# Editing a minibinder against a Nitrosopumilus output domain-containing protein

The target is a Nitrosopumilus output domain-containing protein from Thermococcus.

Target sequence: MSDPRVGSAMVTATAKEILRRLGRPFEATITAYLNSKYDKGIEIIEEDPRKFYSALKELFGEFAAKIFIYNLVAELHLPVKSTEIEDLLQILEEYIGG

Starting binder sequence: MEELKKLLKELEKAEKKFEAKKKNPGKFRKRIKKVFRKHGIKNVSDETVDEILDTIIELYRYFREEIIRRIKEEEEK

Backbone model:
Amino acid sequence: MSDPRVGSAMVTATAKEILRRLGRPFEATITAYLNSKYDKGIEIIEEDPRKFYSALKELFGEFAAKIFIYNLVAELHLPVKSTEIEDLLQILEEYIGG
Amino acid sequence: MEELKKLLKELEKAEKKFEAKKKNPGKFRKRIKKVFRKHGIKNVSDETVDEILDTIIELYRYFREEIIRRIKEEEEK
Repeated sequence: MSDPRVGSAMVTATAKEILRRLGRPFEATITAYLNSKYDKGIEIIEEDPRKFYSALKELFGEFAAKIFIYNLVAELHLPVKSTEIEDLLQILEEYIGG
Repeated sequence: MEELKKLLKELEKAEKKFEAKKKNPGKFRKRIKKVFRKHGIKNVSDETVDEILDTIIELYRYFREEIIRRIKEEEEK
């Protein structure tokens, strides 16, 4: 709570773990795309989870992107009240910025 | 609970939709190649795009299992 770098590092680590479970081609694809678009890898999620979501959506579709974000929030053990993407992204933003 | 069950139904529909795309992947290949070219990644092969399609299907299968597990846990409370 008092150190946003702890929260942001946890978000990045958790996102990477989910990507690793899905497979190297999936992780490599999103990493290459983010580098091309934002000059950053998976760690863009620490700065702007909405940019990360946008990249997932463009590559894999809106629903796949939402499901990834839902599972990320759940893996962080954050209170999930809704499966709507806007609510999920707000939860991540508060976690990172807090 | 109802949001998780709704999400599960949407996952099942999405999985079937993408599996059907494997039978005729030409439109998907064009779309993904266009996305990559828009951001400076050229010469993406059809083989690479087909791997992405398979990965999307595996993503839906993986998360369907996770959502089923969460539903079961909620029902046991």

All structures and binding effects described here are computed rather than measured.

## 1. E3L, L11V and F18A

The first mutant combines E3L, L11V and F18A in helix 1 and is predicted to bind more tightly than its parent, the starting design. L3 trades a hydrogen bond to the backbone of target T83 for packing against S82 and T83. V11 keeps the contacts with target F63 and I67, while position 18 has no persistent target contact before or after. No edit can be credited alone, and all three pass into the new parent.

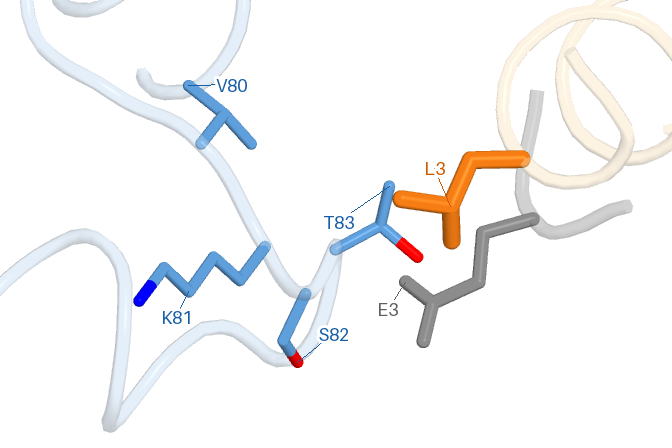
E3L beside target residues V80 to T83, with the old side chain in gray, the new one in orange and the target's residues in blue. Here and below, any dashes link polar atoms that lie close in one sampled model; some don't hold up in repeat predictions, and the text doesn't count them.

## 2. T55A

With T55A in helix 3, the binder is predicted to bind more tightly. Alanine touches target F26 as threonine did, and binder E51 now reaches target P25. A smaller side chain without a hydroxyl may let the helix settle against this nonpolar surface. The edit is kept.

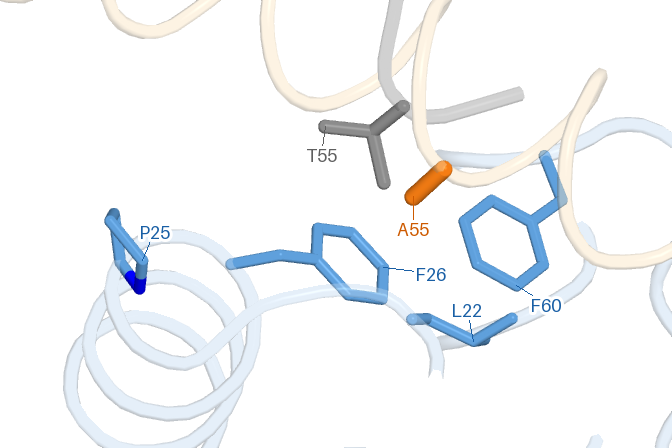
T55A with target residues L22, P25, F26 and F60.

## 3. H39G

H39G, in helix 2, is predicted to weaken binding. The histidine hydrogen-bonds to target Y33 and E58 and rests against Y33 and K37. Glycine retains only the backbone hydrogen bond to target S36, so the lost side-chain contacts are the likely cost. The parent stands.

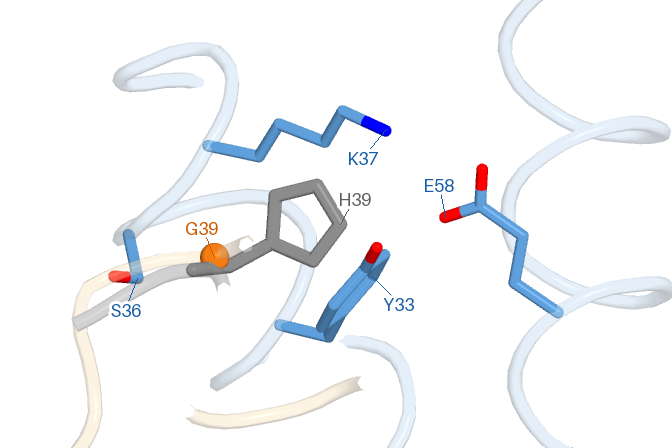
H39G with target residues Y33, S36, K37 and E58.

## 4. E10L, F36L and E58T

Together, E10L, F36L and E58T give a mutant expected to bind more weakly, and none is retained. Binder positions 10 and 58 still touch target F63 and L22, respectively. In helix 2, L36 keeps target T29 and L59 but loses the phenylalanine's contact with Y33. That loss may matter, although it cannot be separated from the other edits.

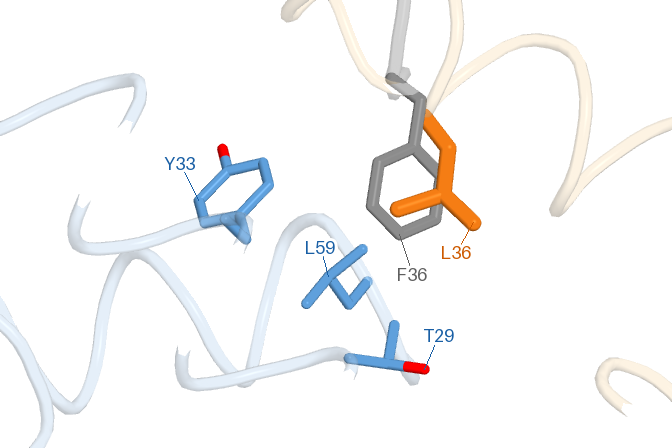
F36L with target residues T29, Y33 and L59.

## 5. Y60D

The Y60D mutant is predicted to bind far more weakly and is discarded. In the parent, this helix 3 tyrosine lies against target F63 and A64 and hydrogen-bonds to the A64 backbone. The mutant cannot be placed reliably on the target, plausibly because a short, charged side chain replaces a ring on a hydrophobic patch.

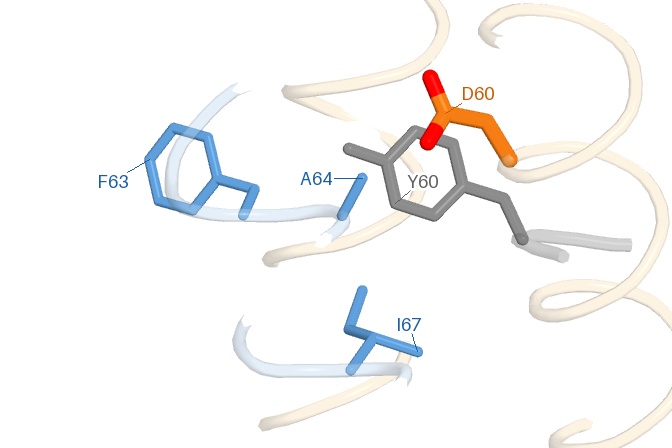
Y60D with target residues F63, A64 and I67.

## 6. E10F

Predicted binding is much weaker with E10F, so the parent is unchanged. The helix 1 glutamate leans on target F63, but with phenylalanine no dependable model of the complex emerges. A rigid ring may not fit where a flexible chain does, though there are no mutant contacts to confirm this.

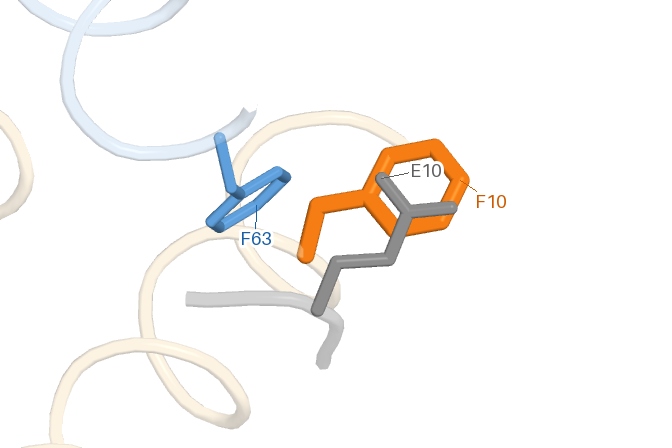
E10F beside target residue F63.

## 7. I56D

I56D, in helix 3, yields a design predicted to bind more weakly. Aspartate still touches target F60, as isoleucine does, while binder I52 loses its contact with target F26. Holding a carboxylate against an aromatic surface probably costs hydration that the target cannot replace. Isoleucine stays.

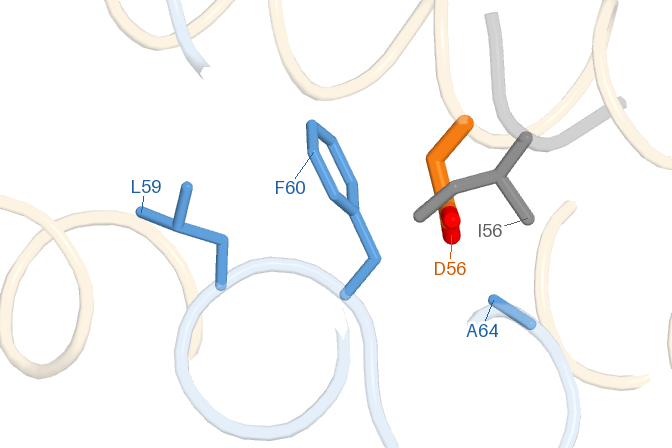
I56D with target residues L59, F60 and A64.

## 8. A55F

The A55F mutant is expected to bind more weakly than the parent and is set aside. The ring adds target P25 to the existing F26 contact, but binder I32, F36 and I41 lose contacts with target L59, T29 and Y33, respectively. Bulk here may shift helix 2 and the following loop, which fits alanine also outperforming threonine.

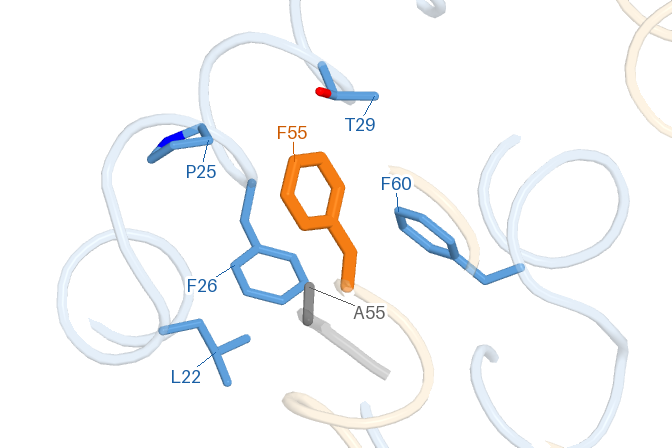
A55F with target residues L22, P25, F26, T29 and F60.

## 9. E66L

Tighter binding is predicted for E66L, which becomes the parent. The glutamate in helix 3 has no lasting target contact, whereas leucine sits against target N71. Binder L7 and Y60 also gain contacts with target I67, though Y60 loses its hydrogen bond. Added packing probably helps, as may removing a negative charge that lies near target E75 in the starting model.

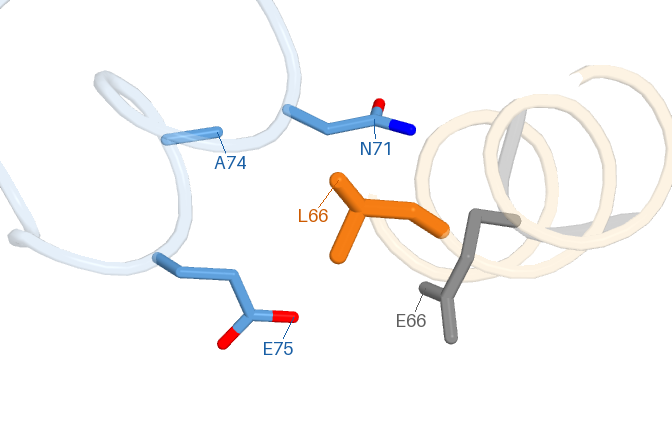
E66L with target residues N71, A74 and E75.

## 10. F63L

The binder edit F63L, in helix 3, is predicted to weaken binding greatly and is dropped. Leucine meets the same target residues as phenylalanine (I67, Y70 and N71), so its own contacts do not explain the drop. Binder L7 loses touch with target F63 and I67, hinting that the larger ring helps keep helix 1 seated.

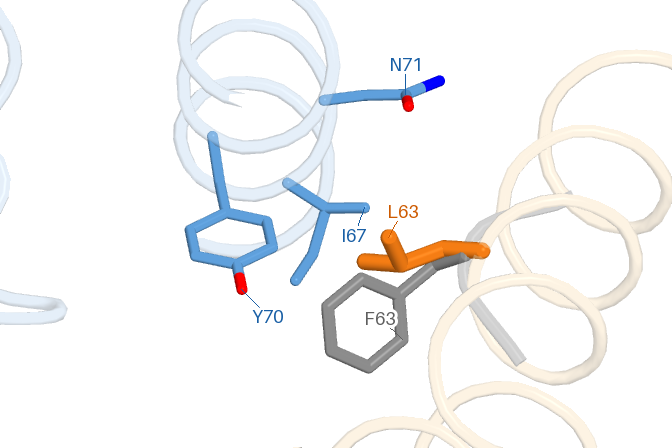
Binder F63L with target residues I67, Y70 and N71.

## 11. V35F

With V35F, the modelled binding is far weaker. Valine in helix 2 fits against target Y33, and the mutant has no credible bound arrangement. The space beside that tyrosine may be too small for another ring. The parent keeps its valine.

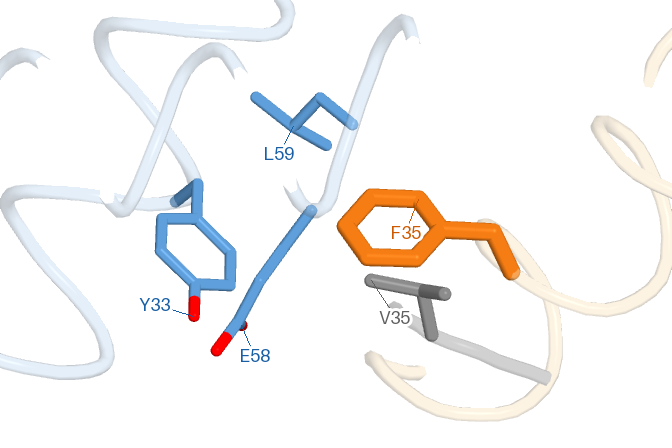
V35F with target residues Y33, E58 and L59.

## 12. I56Q

I56Q is predicted to bind about as tightly as the parent and is not adopted. Glutamine preserves the contact with target F60, hydrogen-bonds to its backbone and also touches A64. The position thus appears to accept a polar side chain, suggesting that aspartate suffers from its charge or shorter reach.

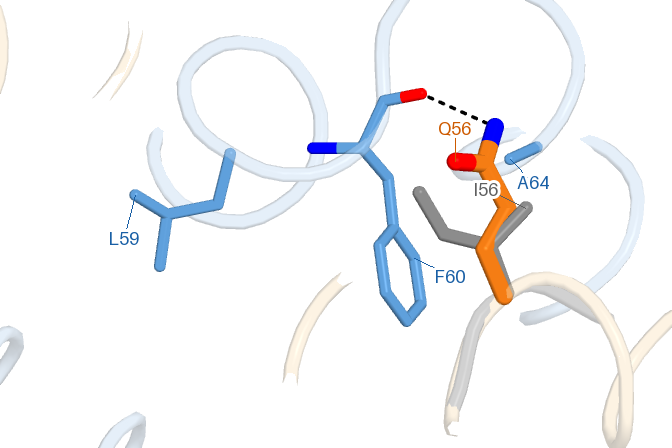
I56Q with target residues L59, F60 and A64.

## 13. Y62M

For Y62M in helix 3, the prediction is weaker binding. Tyrosine spans target I18, R21, N71 and E75 and hydrogen-bonds to E75, while methionine touches only R21. A broad ring with a polar tip seems better suited to this mixed surface, and the tyrosine remains.

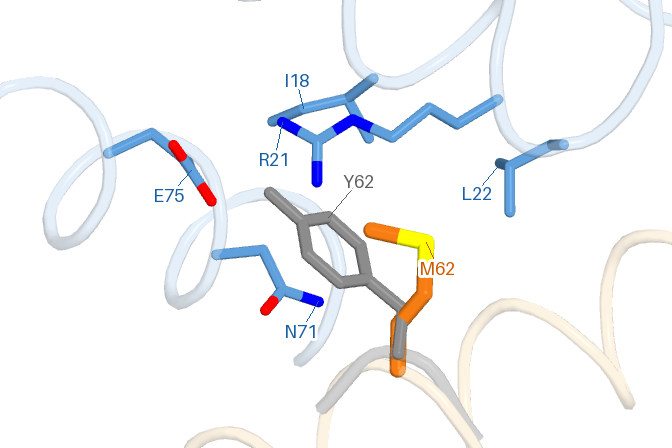
Y62M with target residues I18, R21, L22, N71 and E75.

## 14. E51I

The E51I mutant is predicted to bind more tightly. In helix 3, glutamate touches only target P25, whereas isoleucine covers both P25 and F26. Neighboring binder I52 also picks up target T29 and L59. A hydrocarbon side chain probably matches the proline and phenylalanine rings better than a charged one. This mutant becomes the parent.

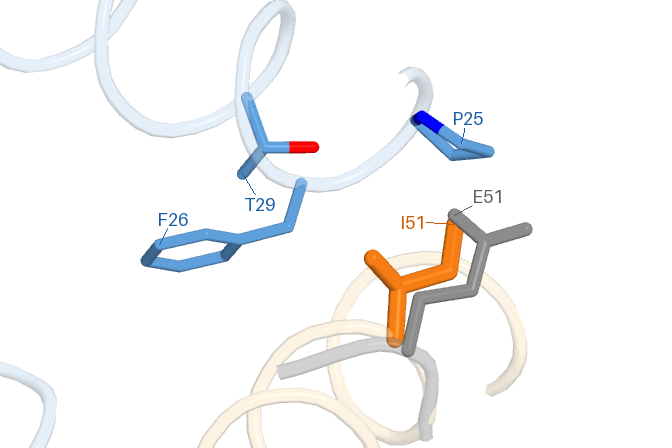
E51I with target residues P25, F26 and T29.

## 15. E10Q

E10Q leaves predicted binding essentially unchanged and is not carried forward. Glutamine rests on target F63 just as glutamate does. Given the result with phenylalanine, shape and flexibility appear to matter more here than charge.

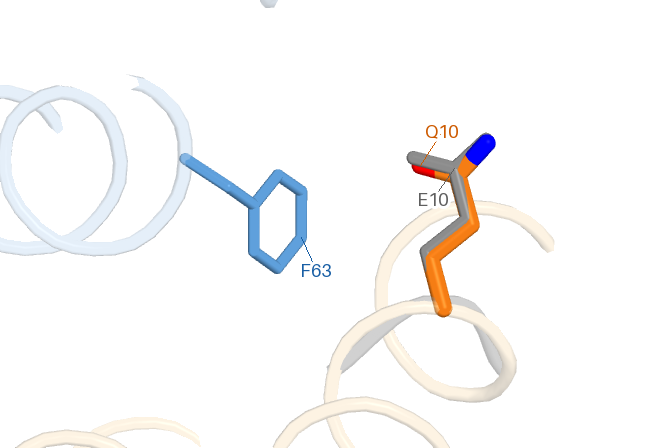
E10Q beside target residue F63.

## 16. L59M

Binder L59M gives a mutant predicted to bind much more weakly. The helix 3 leucine nestles among target L22, F60, A64, I67 and F68, and methionine loses F60 and I67. Since both side chains are hydrophobic, the pocket probably depends on leucine's branched shape. The edit is rejected.

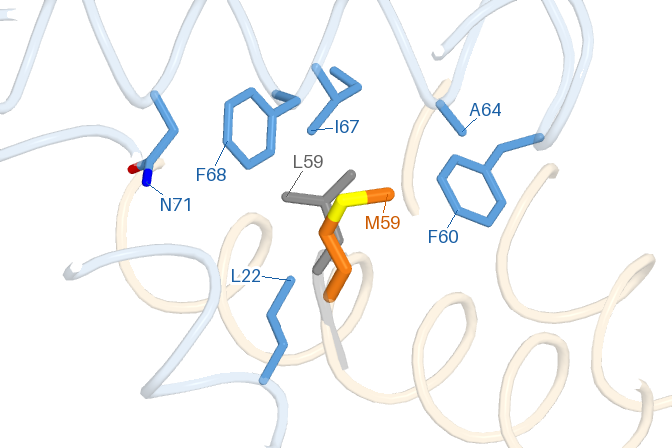
Binder L59M with target residues L22, F60, A64, I67, F68 and N71.

## 17. K6Q

The K6Q edit makes little difference to predicted binding. Neither lysine nor glutamine at this helix 1 position stays in contact with the target, which likely explains the tolerance. The parent is retained.

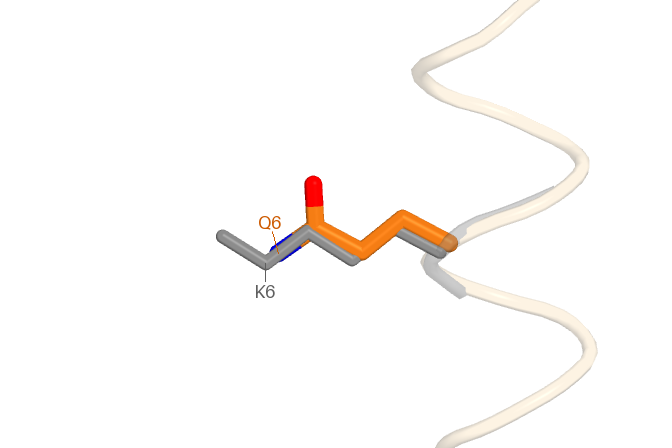
K6Q, with no target residue near enough to be drawn.

## The final design and what the target favors

The best design is mutant 14, carrying E3L, L11V, F18A, E51I, T55A and E66L. It is predicted to bind far more tightly than the starting design, with a confidently modelled interface.

Final binder sequence: MELLKKLLKEVEKAEKKAEAKKKNPGKFRKRIKKVFRKHGIKNVSDETVDIILDAIIELYRYFRELIIRRIKEEEEK

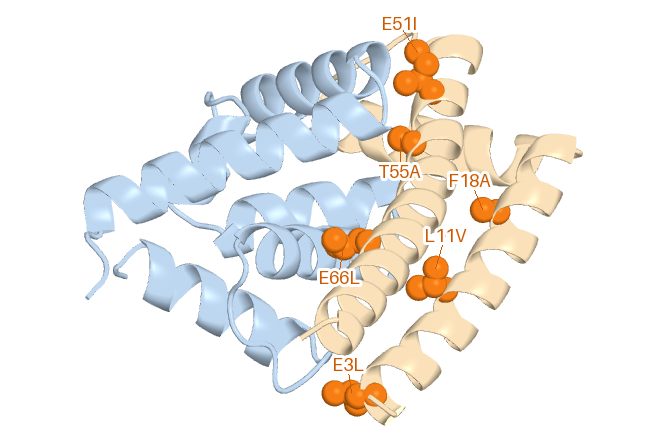
The final complex, with the target in pale blue, the binder in pale orange and the side chains that differ from the start as orange spheres.

The predictions favor a closely fitted, largely hydrophobic face on binder helix 3. Leucine suits position 59, in the pocket around target L22, F60 and F68. Aromatic side chains suit positions 60, 62 and 63: Y60 on target F63 and A64, Y62 reaching target R21 and E75, and F63 against target I67, Y70 and N71. At the margins, isoleucine at 51 and leucine at 66 are preferred to glutamate. Position 55 favors a small residue beside target F26, and position 56 accepts isoleucine or glutamine.

In helix 2, the models favor a compact valine at 35 and a hydrogen-bonding histidine at 39, both against target Y33. Helix 1 covers target F63 and I67 with L7 and V11, and either glutamate or glutamine serves at 10.

The predictions argue against phenylalanine at binder positions 10, 35 and 55, aspartate at 56 and 60, and glycine at 39. They also disfavor swapping L59, Y62 or F63 for the other hydrophobic residues tried, suggesting that this target needs the right shape as well as nonpolar chemistry.